Mutations in a minibinder designed against an EAL domain-containing protein

The target is an EAL domain-containing protein from Alphaproteobacteria.

Target sequence: MVFEFPQADLLSMDERTRNRLSALGESGYSFGLDHVDDLRLDAAFLKSLYVRFVKVDADILLGEQVDLHPGDVRRALKRQGIDLIASKIEEESQVLELLDLDISLAQGYLFGKPRLNREDGGGESG

Starting binder sequence: MSKKRRKLAKLVRKQIKLFRKLYDEYYKSVTLPPGVTLSFVVVLNDSPDKPIVAYFYFSEPVLDDNGKVIGYLSKPTKV

Structure prediction before any mutation:
């Protein structure tokens, strides 16, 4: 079982809430960190909270404002067993750039929109 | 663009088509409960010899007492 939550909530979390996340992790939960826009990540800390992946929008990863090399960020996370996922992939050129950076996990509309139950809104209806 | 870059671009286009096909076929093979979203994460590669790999996620929102989404609870699988 995996629970995904925003980076901003992790950064504002008090000790009581962190202890509750740790207890869930000990019971078998894993966590994902999404809406990540600050790439200065403490991978050892994230591992200690049972975080297994981090999602960063491709336009942030590939943007010129990035102070850290995204490939180095991926490698630092991977050393702690944490996957870096590039999200919101919309164009083939972004895939080429991600491969140049040795980032291989991706999601986005380029590959397929999120889908619901067929009666409510199959992928074809958008 | 170099010959190596053009070959990679062609491989990338083929991968995207294969991932879209895999997603459509998996979606047709499963029944989603109401309120559950299907999405997937793909493993990109630069080699034609590697298999197509994706992880599928069945996700639902988690709400606080005011109805605000605080996160998503999901079960990832690999195909």
């Amino acid at each position: 079982m995996v629970f995904e939550f925003p980076q901003a909530d992790l950064l504002s979390m008090d000790e009581r809430t962190r202890n509750r996340l740790s207890a869930l992790g000990e019971s078998g939960y894993s966590f994902g960190l999404d809406h990540v826009d600050d790439l200065r990540l403490d991978a050892a800390f994230l591992k200690s909270l049972y975080v297994r992946f981090v999602k960063v929008d491709a336009d942030i990863l590939l943007g010129e404002q990035v102070d850290l090399h995204p490939g180095d960020v991926r490698r630092a996370l991977k050393r702690q067993g944490i996957d870096l996922i590039a999200s919101k992939i919309e164009e083939e050129s972004q895939v080429l750039e991600l491969l140049d950076l040795d980032i291989s996990l991706a999601q986005g509309y380029l590959f397929g929109k999120p889908r619901l139950n067929r009666e409510d809104g199959g992928g074809e209806s958008g | 663009m170099s010959k190596k870059r053009r070959k990679l671009a062609k491989l990338v286009r083929k991968q995207i088509k294969l991932f879209r096909k895999l997603y459509d076929e998996y979606y047709k093979s499963v029944t989603l409960p109401p309120g559950v979203t299907l999405s997937f994460v793909v493993v990109l590669n630069d080699s034609p010899d590697k298999p197509i790999v994706a992880y599928f996620y069945f996700s639902e929102p988690v709400l606080d007492d005011n109805g605000k989404v605080i996160g998503y609870l999901s079960k990832p699988t690999k195909v």

All structures and changes in binding described here are computed predictions, not measurements.

1. The mutation R20→K alters the binder's first helix, where R20 lies against target F111 and hydrogen-bonds to the backbone of target L110. With lysine in place, affinity is predicted to be about unchanged. K20 keeps the F111 contact without the hydrogen bond, suggesting that the hydrocarbon stretch common to both side chains is sufficient. The starting design remains the running best.

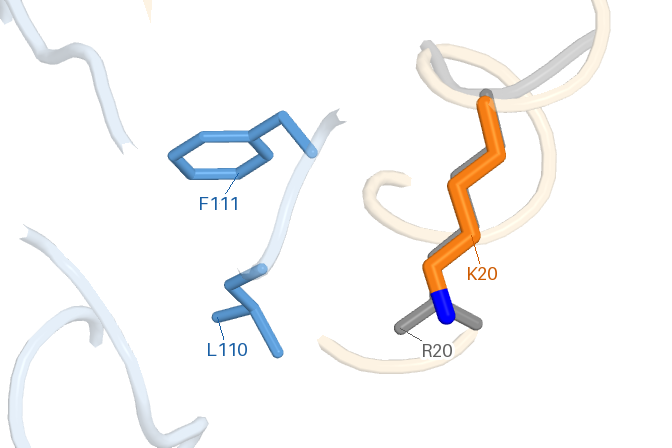
R20→K near target L110 and F111, with the old side chain in gray, the new one in orange and target residues in blue. Throughout, dashed lines are the polar contacts of just the one model drawn; the text follows the consensus of the predictions, so the two can differ.

2. D46→M replaces a binder loop residue that only grazes target L99. The mutant appears in the model to bind about as tightly as the running best. M46 makes a nonpolar contact with L99, but binder L44 loses its contacts with target L98 and L99, so gain and loss may cancel. The mutation is not kept.

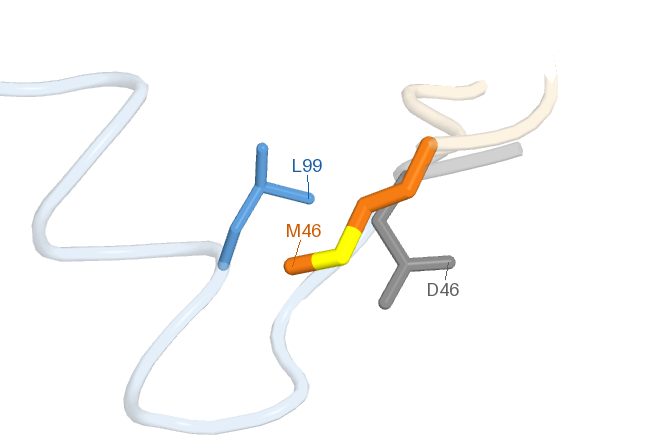
D46→M beside target L99.

3. L32→I changes a binder loop residue that rests against target L116 and N117 and hydrogen-bonds through its backbone to N117. Introducing it leaves predicted affinity about the same. I32 retains both side-chain contacts but not the hydrogen bond, and binder K75 gains contact with target M1. Either aliphatic isomer seems adequate, and L32 stays.

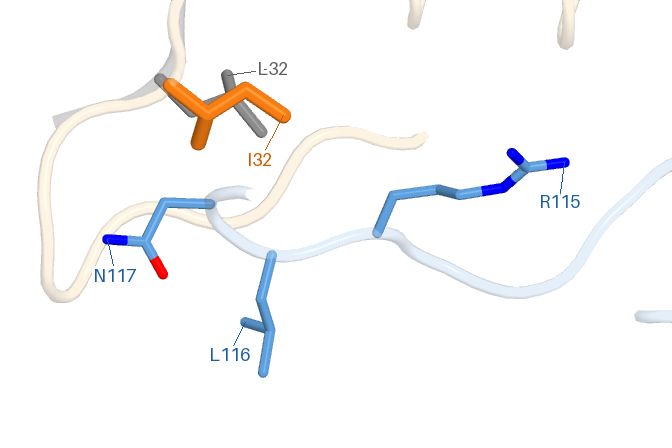
L32→I with target R115, L116 and N117.

4. F19→Y in the binder's helix is combined with F40→I in its first strand; both phenylalanines contact target F111. This mutant is predicted to bind more tightly than the running best. Y19 still meets F111, whereas I40 only brushes target A106, Q107 and F111. Binder S74 gains a hydrogen bond to target E4, and binder S39 loses contact with target P114. A smaller residue at 40 may let the strand settle more comfortably, but the contacts offer no clear explanation and neither mutation is tested alone. Both are carried forward in the new running best.

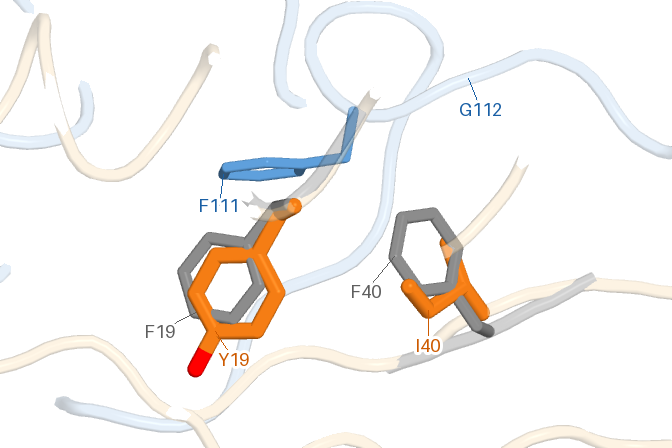
F40→I and F19→Y near target F111 and G112.

5. V12→W and Y23→Q both fall in the binder's helix. V12 touches target V95 and L96, while Y23 lies along target G112, K113 and R115 and hydrogen-bonds to the backbones of K113 and R115. Once both mutations are present, predicted affinity is much lower. W12 contacts V95 and F111 but not L96, and Q23 keeps only the G112 contact and the K113 bond. Binder A9 also loses target L96, and binder L44 loses F111. The bulky indole may crowd this hydrophobic patch, although its effect cannot be separated from that of Q23. Neither is kept.

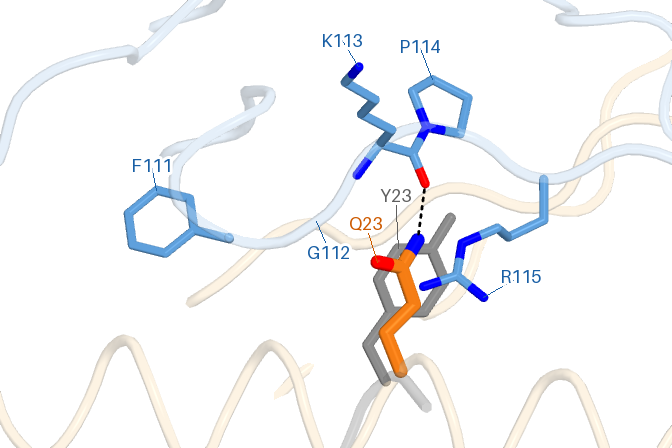
Y23→Q with target residues F111 through R115.

6. V42→W alters the binder's first strand, where V42 forms a backbone hydrogen bond with target A106 and contacts A106 and F111. With tryptophan here, the modelled binder holds the target far less tightly. W42 preserves these interactions, but binder L44 loses F111 and binder Y23 loses its bond to the target R115 backbone. The space probably suits a small branched side chain, and a large ring displaces neighboring contacts. V42 is retained.

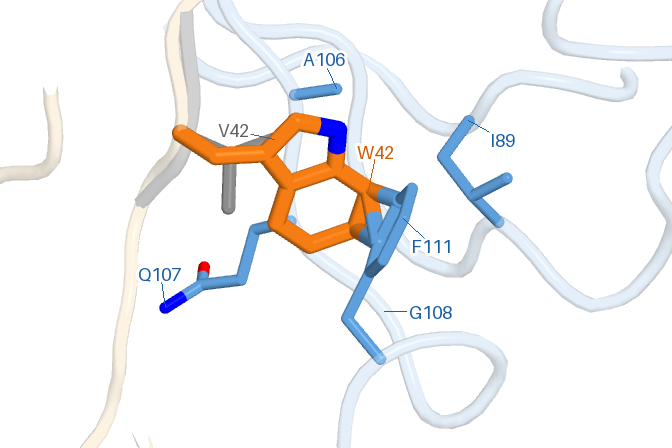
V42→W among target I89, A106, Q107, G108 and F111.

7. Y23→F removes the hydroxyl from the binder tyrosine lying along target G112, K113 and R115, and I70→V shortens a third-strand residue that only skims target F3, F5, P6 and D9. Introducing the pair has little effect on predicted affinity. F23 keeps the ring contacts without the hydrogen bonds, and V70 remains marginal. The hydroxyl thus seems dispensable, and the running best stands.

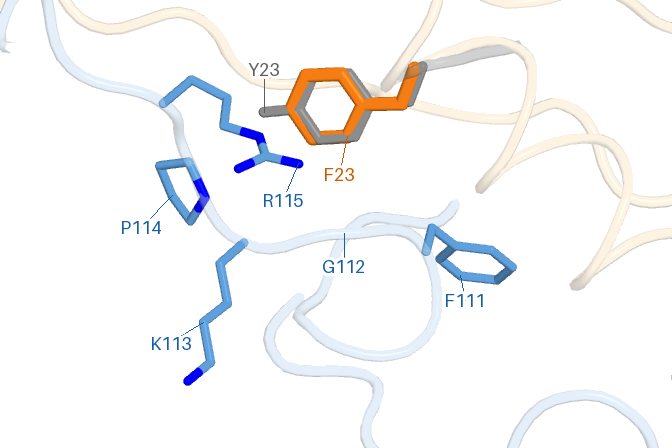
Y23→F alongside target residues F111 through R115.

8. L38→W and Y72→R alter the binder's first and third strands. L38 pairs backbone to backbone with target R115, and Y72 does likewise with target E4. The mutant is predicted to bind far more weakly than the running best. R72 keeps its pairing, but W38 loses the R115 bond and only grazes target P114. Binder L32 and T37 also lose target L116 and P114, respectively. Tryptophan may push the strand away from this target loop, though R72 could contribute. Both mutations are discarded.

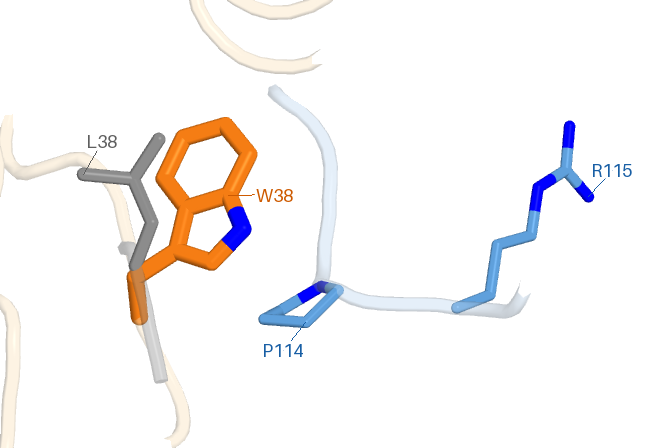
L38→W near target P114 and R115.

9. D46→S removes the charge from the binder loop residue at the fringe of target L99. With serine in the sequence, computed affinity is essentially unchanged. S46 is just as peripheral as aspartate. Together with the methionine mutant, this suggests that position 46 contributes little, and D46 stays.

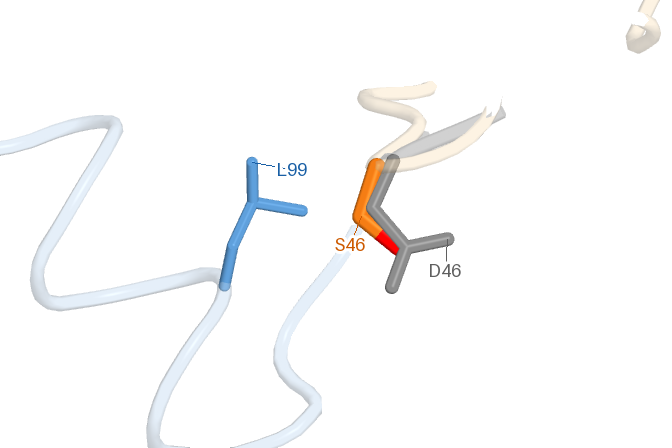
D46→S beside target L99.

10. Y27→W enlarges a residue of the binder's helix that contacts target R115 and hydrogen-bonds to the backbone of target L116. The mutant appears in the model to bind about as well as the running best. W27 keeps both interactions and reaches target R118 and G123, and the backbones of binder W27 and K28 bond to R118. Binder Y23, however, loses its R115 hydrogen bond. The added contacts involve the target's possibly flexible tail and may be worth little. The mutation is not kept.

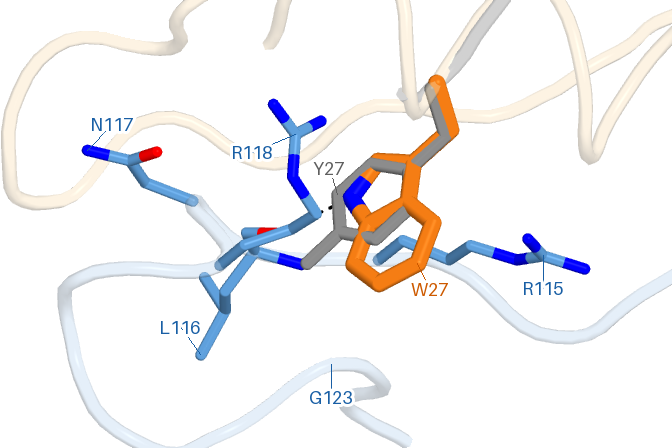
Y27→W with target R115, L116, N117, R118 and G123.

11. Y23→F is now paired with E25→D in the same binder helix. Y23 contacts target G112, K113 and R115, whereas E25 has no consistent partner on the target. Introducing these mutations roughly preserves predicted affinity. F23 again keeps the ring contacts and gives up the hydrogen bonds, while D25 stays clear of the target, consistent with two conservative changes. Neither is carried forward.

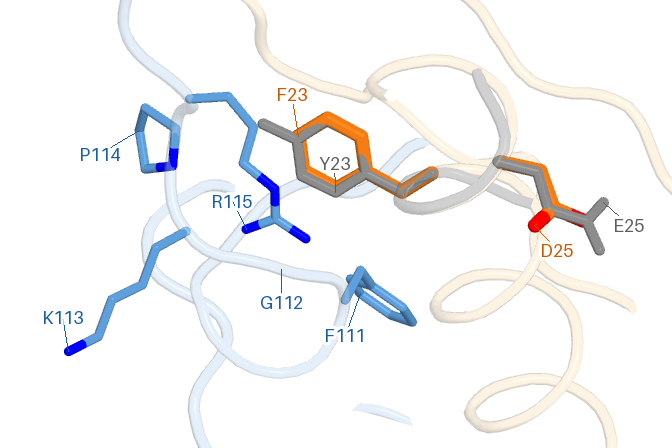
Y23→F and E25→D, with target residues F111 through R115.

12. P76→I replaces a proline in the binder's third strand that touches target V2. This mutant is predicted to bind more tightly than the running best. I76 maintains the V2 contact, binder Y57 gains contact with target E4, and binder Y23 loses its bond to target R115. Isoleucine favors strand geometry and restores the backbone NH that proline lacks, which may steady the binder's sheet against the target's N-terminal strand. The mutant becomes the running best.

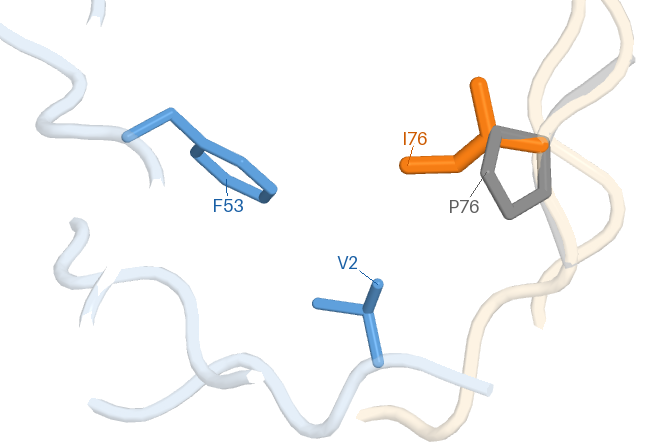
P76→I near target V2 and F53.

13. R5→F removes a helix residue that forms a salt bridge with target D100, and L38→D replaces the strand residue whose backbone pairs with target R115. With both in the binder, predicted affinity is much lower. Binder F5 contacts target L96 in place of the salt bridge, and D38 bonds to the R115 backbone through its side chain instead of its main chain. Nearby, binder Y23 loses its R115 contact and binder D24 shifts its salt bridge from R115 to R118. The lost charge pair and the disturbed loop are both plausible causes, and neither mutation is kept.

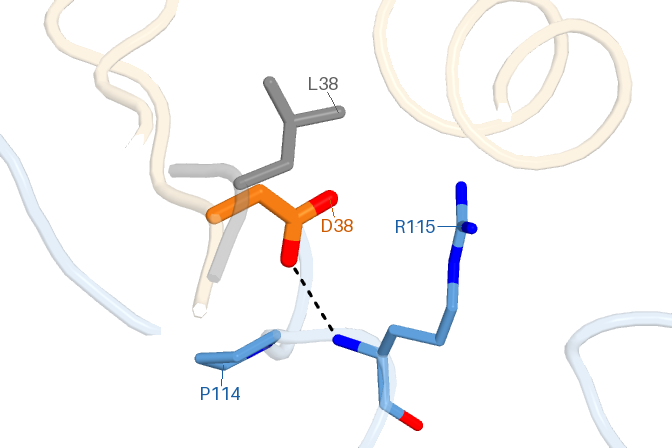
L38→D near target P114 and R115.

14. Y23→N removes the binder ring that contacts target G112, K113 and R115, along with its hydrogen bond to the K113 backbone. The modelled binder holds the target about as tightly as before. N23 instead bonds to the backbone of target F111, and binder I40 gains contact with F111. Even the ring therefore seems replaceable, which points to V12→W as the likelier cause of the loss in mutant 5, without proving it. Y23 stays.

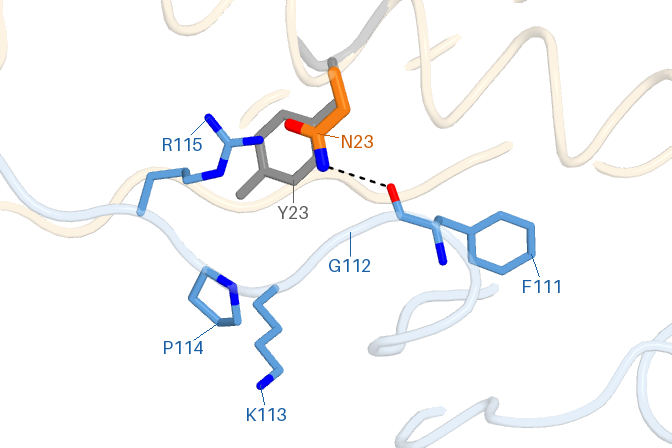
Y23→N with target residues F111 through R115.

15. Y23→F is made alone, removing the hydroxyl that links the binder to the target K113 backbone. Introducing it keeps predicted affinity near that of the running best. F23 preserves the contacts with target G112, K113 and R115, while binder L32 loses its bond to target N117. The single mutant supports a minor role for the hydroxyl and is not adopted.

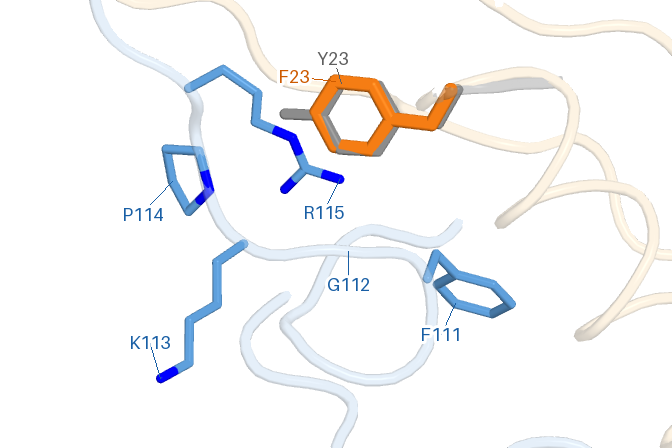
Y23→F on its own, beside target residues F111 through R115.

16. K75→R exchanges basic residues in the binder's third strand, where K75 makes only glancing contact with target M1. The mutant is predicted to be on par with the running best. R75 is equally marginal, and methionine offers no side-chain charge for it to pair with, which probably explains the indifference. K75 is retained.

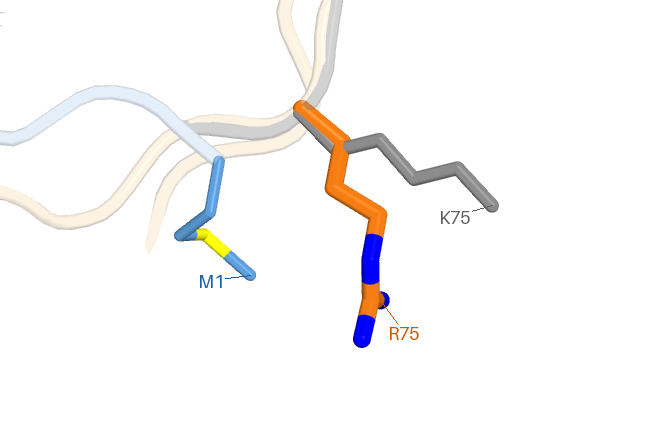
K75→R near target M1.

17. I40→L alters the binder strand residue that lightly brushes target A106, Q107 and F111. With leucine in place, computed affinity is about the same. L40 touches these residues just as lightly, and binder Y19 regains contact with F111. Branching seems unimportant for a mid-sized aliphatic residue here, and I40 stays.

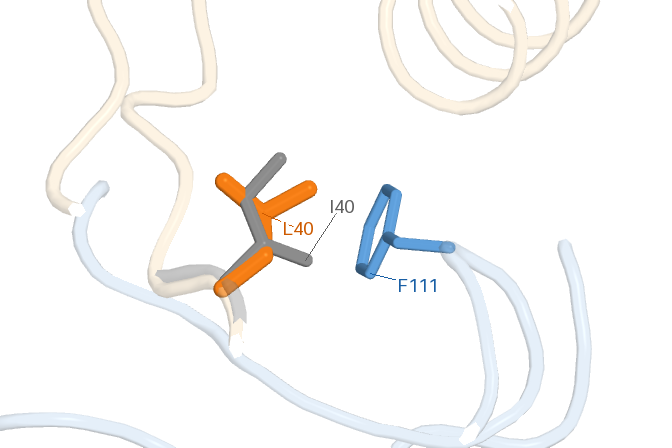
I40→L beside target F111.

The best design overall is mutant 12, which carries F19→Y, F40→I and P76→I. Its interface is modelled with confidence, and it is predicted to bind far more tightly than the starting design.

Final binder sequence: MSKKRRKLAKLVRKQIKLYRKLYDEYYKSVTLPPGVTLSIVVVLNDSPDKPIVAYFYFSEPVLDDNGKVIGYLSKITKV

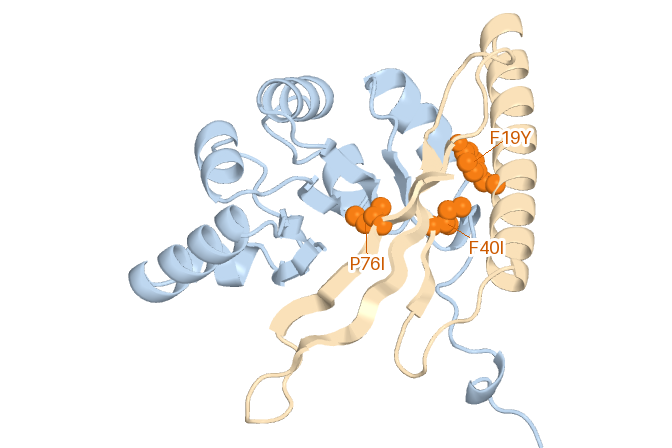
The final complex, with the target in pale blue, the binder in pale orange and side chains that differ from the start as orange spheres.

Against this target, the predictions favor aliphatic side chains over the hydrophobic surface formed by V95, L96, L98, L99, A106 and F111, supplied by binder L8, V12, I16, V42 and L44. Around it, binder R5, R13 and D24 form salt bridges with target D100, E92 and R115. Backbone pairing joins binder L38 to target R115, binder V42 and L44 to target A106 and S104, and binder Y72 and S74 to target E4 and V2. Many of these positions are never varied, so their roles are inferred from the modelled structure.

The predictions also favor strand-forming isoleucine over proline at binder position 76, and tyrosine at 19 combined with isoleucine or leucine at 40. Binder positions 20, 23, 27, 32, 46 and 75 tolerate some substitution without a predicted gain. The clearest thing to avoid is tryptophan at 42. Tryptophan at 12, replacement of L38 with a bulky or acidic residue, and loss of the R5 salt bridge also warrant caution, although each is seen only alongside another mutation.